The target was an SMI1/KNR4 family protein from Oscillospiraceae, possibly a single domain of the full protein.

Target sequence: MIEMKIKSFKKLTDEQIKKIENRIHVKLPEDYREFLKSTGGGVVEKDETNRIMLKTIGREIVLDVLYGDDENNESGNIMFWMKQFEGEMLENSIIIGDDLFQGFLVMVCDGVNKGIYYWDDSYNFESSNDENNMYWIADSFEQLFKHLTE

The starting binder was an 81-residue helical miniprotein: MERRERLREALRKVIDDEEVIEQIIAIIVEAAEREKGKLSDESLEKLRRVLEENGYWDEEMERQFNVRFQKIFLYYKFLAQ

In silico complex, binder last:
Amino acid sequence: MIEMKIKSFKKLTDEQIKKIENRIHVKLPEDYREFLKSTGGGVVEKDETNRIMLKTIGREIVLDVLYGDDENNESGNIMFWMKQFEGEMLENSIIIGDDLFQGFLVMVCDGVNKGIYYWDDSYNFESSNDENNMYWIADSFEQLFKHLTE
Amino acid sequence: MERRERLREALRKVIDDEEVIEQIIAIIVEAAEREKGKLSDESLEKLRRVLEENGYWDEEMERQFNVRFQKIFLYYKFLAQ
């Protein structure tokens, strides 16, 4: 069994998470909140376990970074990217990670579309356009993380 | 070595000239030794010039430039620590 290797940023405190929730007006799901407190974000070293198939289009992406809140790693922070894309994000959504040169992982935290999606911000896929560039990955952060660690 | 190969894999999505890729990686490696948190404007300008001089500065690259290279910088810098 190949184990996914994450080099972790600092763990988040409850205060840091509350500040994020207040700034973006989104309540984070408990499983994601627990991840941020117990691991923080981090960088995934290349191996075979961090690849995800987008079943609806038959394309593969790589989970390279999960964002956190660490003052020494500014471009690895949730708020760095949320500020970068202010006004462009879906309601109740948060940017949680990336596939380096291509796109982002986005969590919709509440509502009928709650889940984890790949945002093809760079329009690398032929199917991507202004109206359709989000691709479902998982129903929850826990579901996503179990997939990667199995 | 493994982190550099991931950078090459990522860059190959939009750049087919391997010598240009290695020039870009050299700039990232140098920046990682000196810069904290994110790429400086100076390092971004070096990257832009390499891309422009080698015919890679199209409308999509210009739009995605800061996003793409800040991701790559974070990835490389953190793993090199």

The site on the target combined hydrophobic patches (F9, V43 and V65; F80, W81 and F104; L100 and F101) with acidic residues such as D64 and a loop running through E74, S75 and G76. The binder met it mainly with helices 1 and 4. All structures and binding effects here were computed and would need confirming by experiment. Each mutant was made from the template, the best design up to that point.

## Mutant 1

Put simply, R to M at position 63 with L to M at position 74 was predicted to make the binder stick far less tightly. In helix 4, R63 had only grazed target D121 and S122, while L74 had nestled among target F9, V65, N73, S75 and G76. A flexible methionine may have fitted that recess poorly, but no reliable complex emerged to show this. The template stayed.

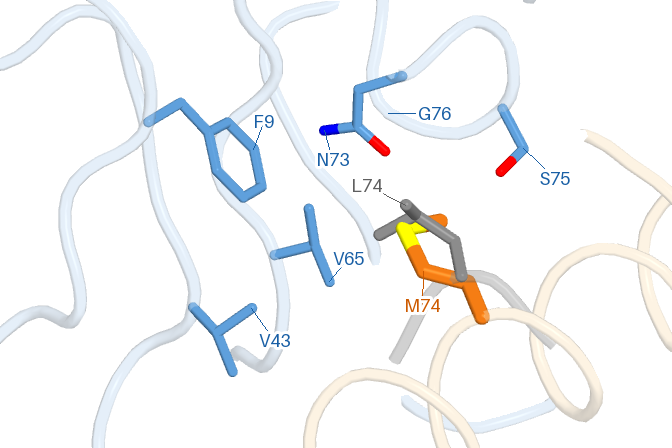
L to M at position 74 near target F9, V65, S75 and G76, with the old side chain gray, the new one orange and target residues blue. Dashes in these pictures mark polar contacts in a single prediction; the discussion ignores those that don't recur across predictions.

## Mutant 2

With R to K at position 63 and L to P at position 74, predicted binding was enhanced. K63 made no lasting contact, and P74 kept only target S75 and G76. Binder V67 and Y75 newly reached target F85 and V65, respectively, although K71 lost its hydrogen bond to the target L100 backbone. Proline usually strains a helix, but its compact ring may have let this one settle against the target loop. Both substitutions entered the template.

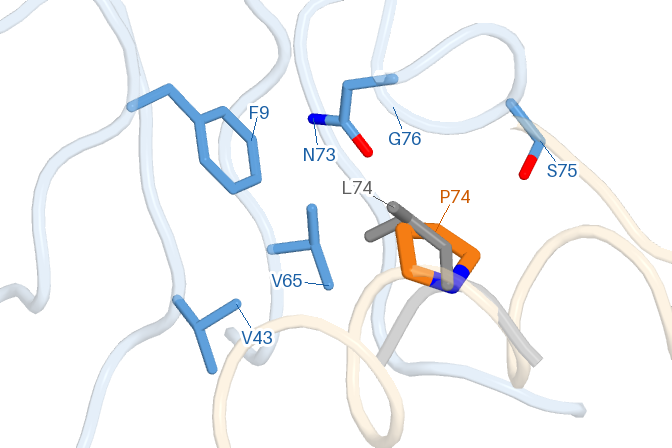
L to P at position 74, with target F9, V65, S75 and G76.

## Mutant 3

This mutant carried R to K at position 6, A to E at position 26 and F to V at position 78. Toward the target, it was the weaker binder in the prediction, and was dropped. In helix 1, K6 kept arginine's salt bridge to target D64 but lost target V62. Near the end of helix 4, V78 retained target K7, F9 and V43 but not S8. Position 26 lay off the interface. The two smaller side chains possibly covered less of the target.

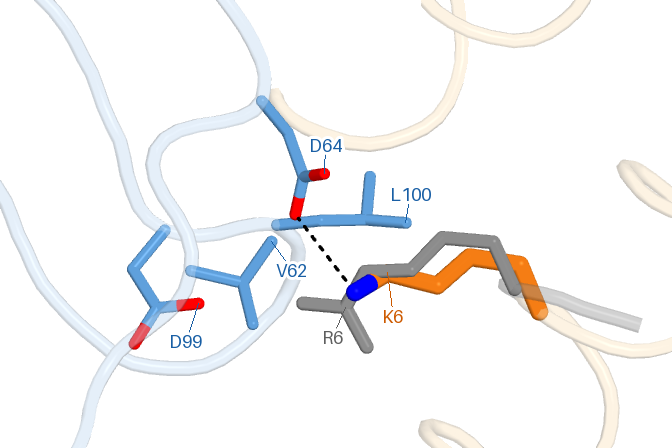
R to K at position 6, with target V62, D64, D99 and L100.

## Mutant 4

Note on R to K at position 6, E to Q at position 9 and K to L at position 36: predicted binding went down sharply. No dependable pose was found, and the template was kept. Neutral glutamine could not reproduce the salt bridge from binder E9 to target R51. The loop residue K36 had no regular partner, so its contacts offered no explanation.

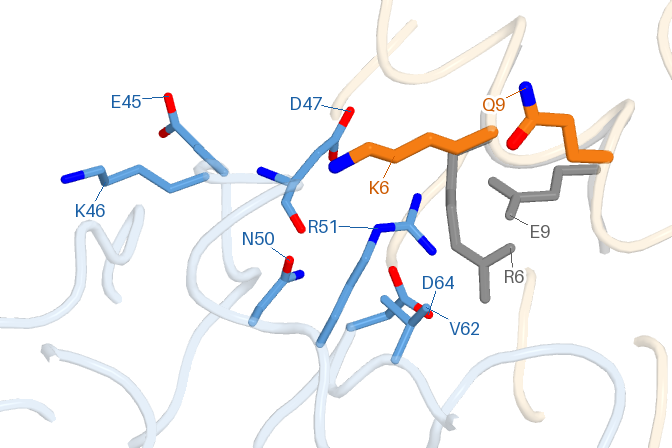
R to K at position 6 and E to Q at position 9, laid onto the template's pose near target R51, V62 and D64.

## Mutant 5

The mutant with E to Q at position 9, R to L at position 68 and F to V at position 78 was expected to bind less tightly than the template. Q9 traded the salt bridge with target R51 for a faint touch on target K46. L68, in helix 4, lost arginine's contact with target F101, and V78 again lost target S8. These small losses probably added up, and none of the substitutions was kept.

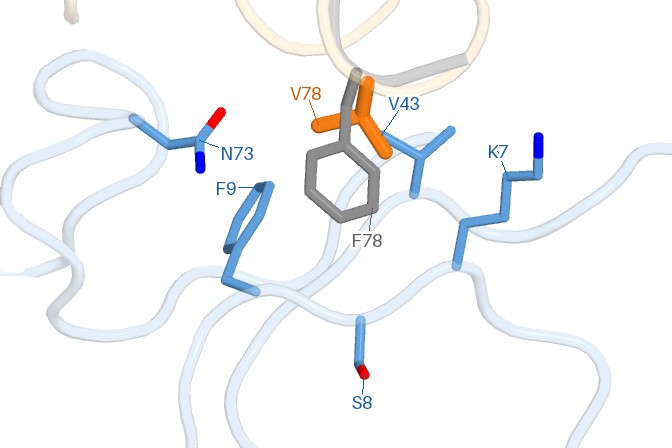
F to V at position 78, with target K7, S8, F9 and V43.

## Mutant 6

Relative to the template, R to K at position 6 with E to Q at position 9 probably bound worse, by the calculation. K6 still paired with target D64, but the contacts with target V62 and R51 disappeared, and binder A10 left target L100. The template stood. Mutant 4 differed only by its leucine at position 36, so that substitution appeared to have deepened the loss there, perhaps by disturbing the binder's loop.

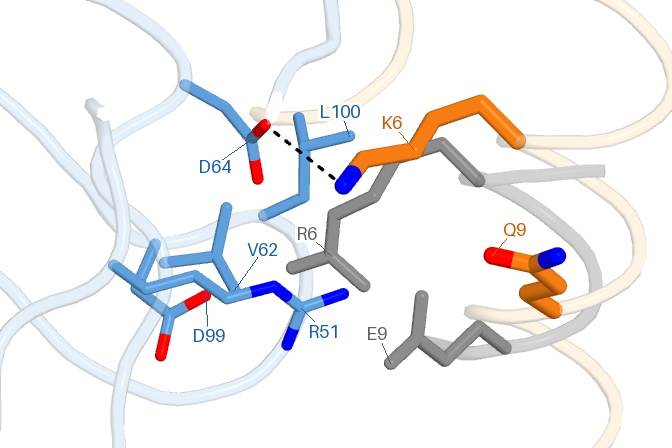
R to K at position 6 and E to Q at position 9, with target R51, V62, D64 and L100.

## Mutant 7

Put simply, K to Q at position 71, Y to F at position 75 and L to M at position 79 made the modelled binding far weaker. No credible complex formed, and the template remained. K71 had lain along target W81, D98, L100 and F104, hydrogen-bonding to the G103 backbone and pairing with D121. Glutamine lacked its reach and charge. Phenylalanine removed the Y75 hydroxyl near target D64, and methionine replaced a leucine resting on target K7 and V43. Any of these could have contributed.

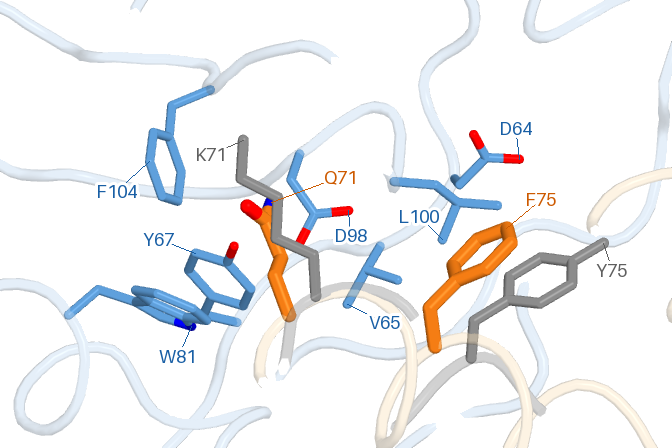
K to Q at position 71 and Y to F at position 75, laid onto the template's pose near target D64, W81, L100 and F104.

## Mutant 8

With R to L at position 68 and I to L at position 72, computed binding was reduced, and the template was retained. L68 still touched target F101, but L72 shifted from target F101 to L100, and binder Q64 lost target S122. Leucine was a chemically reasonable partner for this hydrophobic patch, so the contacts explained the decline only weakly.

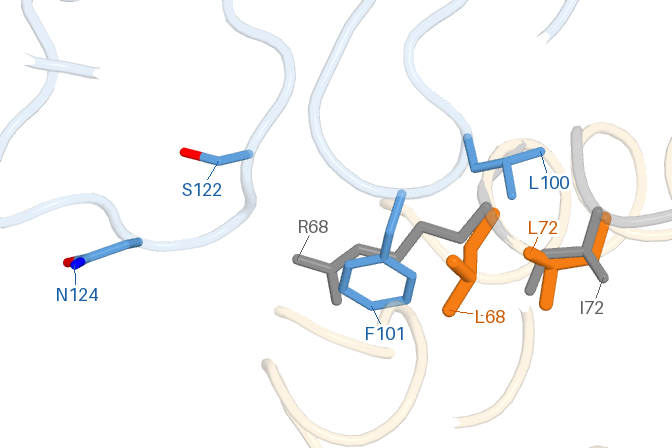
R to L at position 68 and I to L at position 72, with target L100 and F101.

## Mutant 9

V to I at position 67, F to M at position 69 and P to Q at position 74 were built into the template. The result was predicted to be much the weaker binder, and was discarded. I67 kept target W81, F85 and F104, and M69 kept target F101. Q74 hydrogen-bonded to target S75 but lost G76. The links from binder E9, Q70 and Y75 to target R51, S75 and V65, respectively, also broke, suggesting that the binder had shifted in the site.

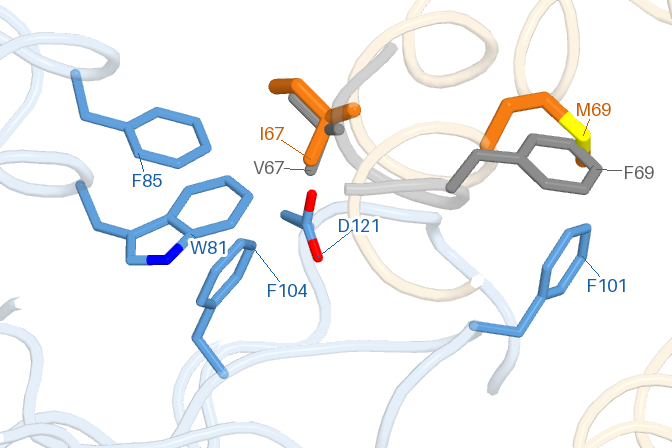
V to I at position 67 and F to M at position 69, with target W81, F85, F101 and F104.

## Mutant 10

Note on V to Y at position 67, F to S at position 73 and P to H at position 74: modelled binding fell steeply. The mutant could not be placed reliably and was set aside. Tyrosine may have crowded the space that valine filled against target W81, F85 and F104, and histidine may have crowded target S75 and G76. F73 had only skimmed target S75, though it might have supported the binder's fold.

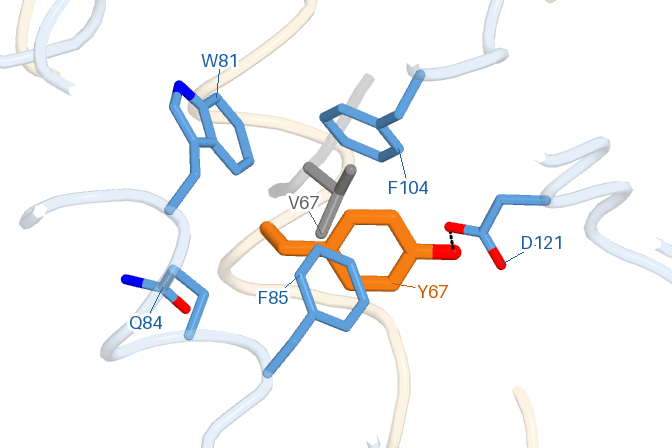
V to Y at position 67, with target W81, F85 and F104.

## Mutant 11

The mutant with R to P at position 68, K to S at position 71 and F to I at position 78 was expected to bind far less tightly than the template, which stayed. Its pose was unresolved. Serine was too short to replace K71 between target W81 and L100, a second proline could have distorted helix 4 beside target F101, and isoleucine offered target F9 and V43 less surface than phenylalanine.

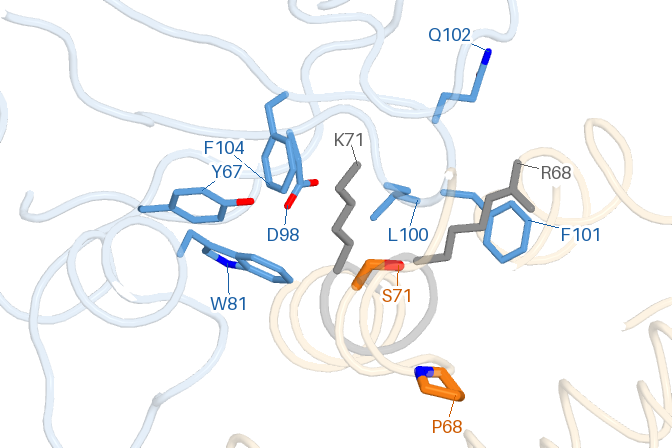
K to S at position 71 and R to P at position 68, laid onto the template's pose near target W81, L100, F101 and F104.

## Mutant 12

Relative to the template, K to Y at position 38, I to L at position 72 and F to V at position 78 were predicted to bind worse, and were not adopted. The loop residue Y38 still touched target E74 and F80, but without a positive charge to complement the glutamate. L72 added target L100, and V78 lost target S8 while gaining a backbone hydrogen bond to target K7. Binder R6 lost target V62. These mixed changes pointed to no single cause.

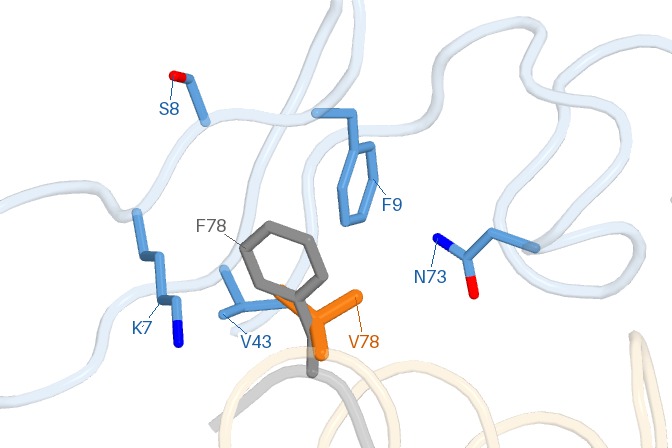
F to V at position 78, with target K7, S8, F9 and V43.

## Mutant 13

Put simply, K to Y at position 38 with R to L at position 68 made the binder stick far less tightly in the model. No trustworthy pose remained, and the template carried on. K38 had lain against target E74 and F80, and R68 against target F101. Removing both positive charges may have weakened attraction to this acidic target.

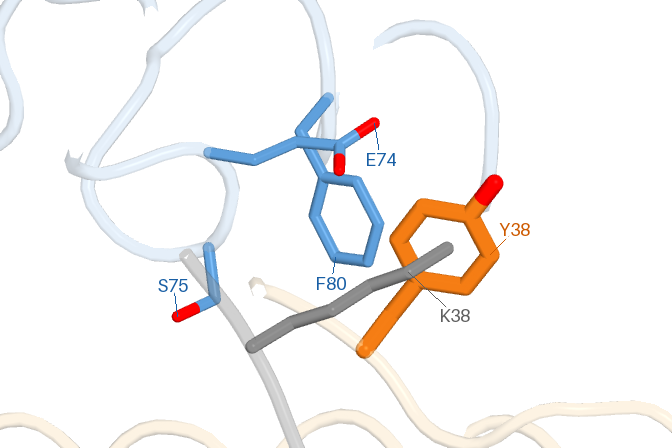
K to Y at position 38, with target E74, S75 and F80.

## Mutant 14

With W to Y at position 57, R to L at position 68 and I to L at position 72, predicted binding was enhanced, and this mutant became the template. L68 only brushed target L100 and F101, and L72 moved from target F101 to L100. Binder K13 reached target F101, and K63 formed a salt bridge with target E88. Binder E9 lost target R51, while A10 and L11 left the L100 and F101 patch.

Mutant 8 had carried the same leucines, so tyrosine 57 made the difference. Neither residue at that loop position held on to the target, which suggested an indirect effect on how the helices sat.

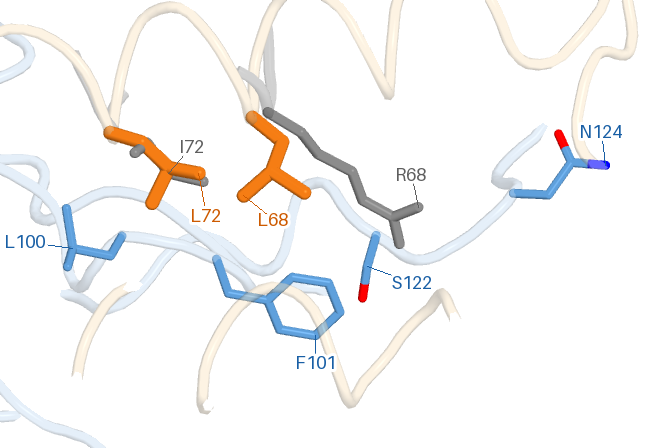
R to L at position 68 and I to L at position 72, with target L100, F101 and S122.

## Mutant 15

The next mutant added K to Y at position 38, V to I at position 67 and F to V at position 78. It was by far the weaker binder in the prediction, and was dropped. Y38 gained target F80 but gave up the salt bridge to target E74. I67 added target F85, and V78 touched target K7 but lost the backbone hydrogen bond to it. The added hydrophobic contact apparently did not repay the lost polar bonds.

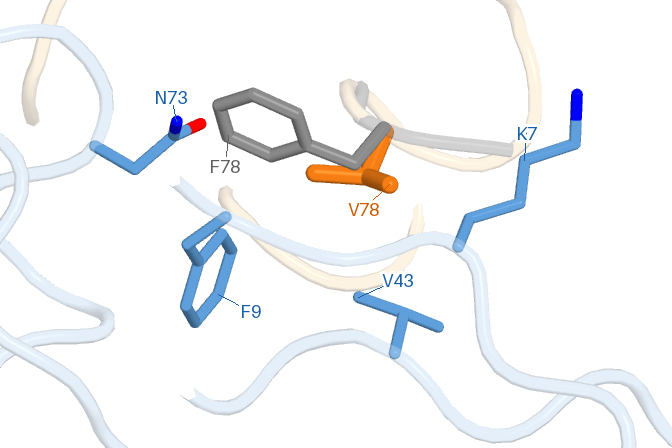
F to V at position 78, with target K7, F9 and V43.

## Mutant 16

Note on K to M at position 71 and L to G at position 72: computed binding dropped heavily. No convincing complex was obtained, and the template held. Methionine could mimic lysine's carbon chain against target W81 and F104, but not its hydrogen bond to the target G103 backbone. Glycine removed the side chain touching target L100 and may have loosened helix 4.

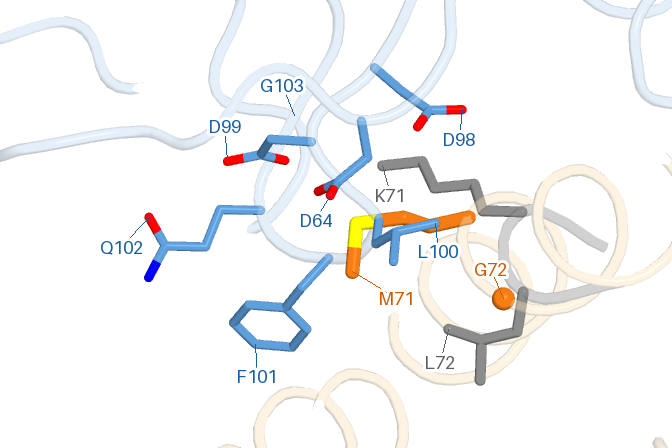
K to M at position 71 and L to G at position 72, laid onto the template's pose near target D98, L100 and G103.

## Mutant 17

The mutant with R to Y at position 3, E to Q at position 9 and F to V at position 78 was expected to bind more tightly than the template, and replaced it. Position 3 stayed off the interface. E9 had already lost its salt bridge, so glutamine presumably cost little, and it now leaned on target F101. V78 kept target F9, V43 and the backbone hydrogen bond to K7. Binder R6, A10 and Q70 gained contact with target F101, L100 and S75, respectively. Q9 and V78 had both appeared in poorer mutants, so their value seemed to depend on context, possibly including Y3.

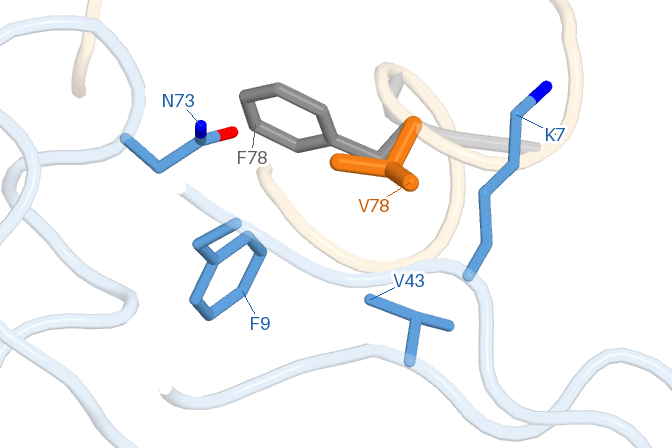
F to V at position 78, with target K7, F9, V43 and N73.

## Mutant 18

Relative to the template, R to M at position 6, K to L at position 38 and L to Y at position 68 were predicted to bind far worse. The pose became uncertain, and nothing was carried forward. Uncharged residues could not maintain the salt bridges from R6 to target D64 and from K38 to target E74, a plausible cause. Tyrosine also added bulk where L68 had just reached target L100.

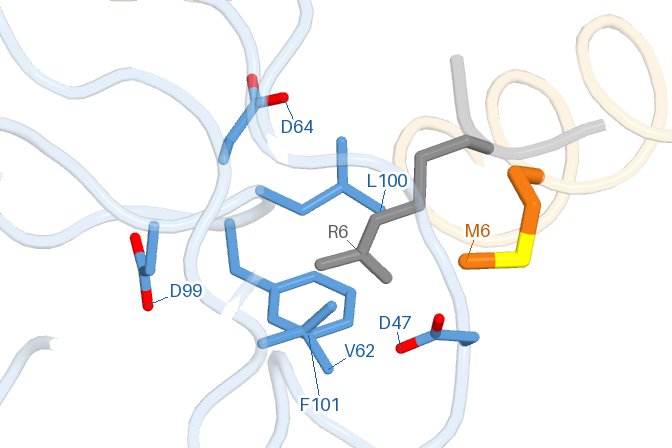
R to M at position 6, with target V62, D64, L100 and F101.

## What the target wanted

The best design was mutant 17, predicted to bind far better than the start, with a confidently modelled interface. Its substitutions were Y3, Q9, Y57, K63, L68, L72, P74 and V78.

Final sequence: MEYRERLRQALRKVIDDEEVIEQIIAIIVEAAEREKGKLSDESLEKLRRVLEENGYYDEEMEKQFNVLFQKLFPYYKVLAQ

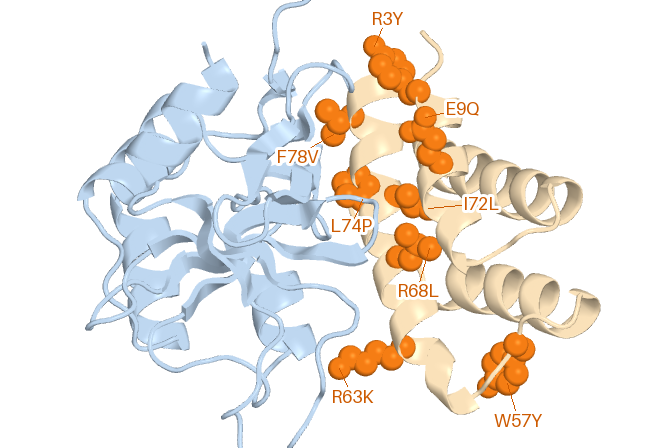
The final complex, with the target pale blue, the binder pale orange and the side chains that differed from the start as orange spheres.

The predictions favored helix 4 as the main anchor. It needed a small hydrophobic residue at 67 against target W81 and F104, and lysine at 71, combining a long nonpolar chain with hydrogen bonds to the target backbone. Compact proline at 74 suited target S75 and G76. Y75, V78 and L79 covered the patch around target V43, and L72 met target L100, while helix 1 lay over target F101.

Around this core, the predictions favored positive side chains: binder R6, K38 and K63 facing target D64, E74 and E88, respectively. Binder K36 hydrogen-bonded to target N72 in the final model, and G37 bonded backbone to backbone with the target loop.

The changes to avoid were replacing R6, K36, K38 or K71, enlarging position 67, and putting methionine, glutamine or histidine at 74. Every such mutant was predicted to bind worse, although each carried other substitutions too. Q9, L68, L72 and V78 were favored only in certain combinations, and position 57 suggested that residues away from the interface could decide whether such changes paid off.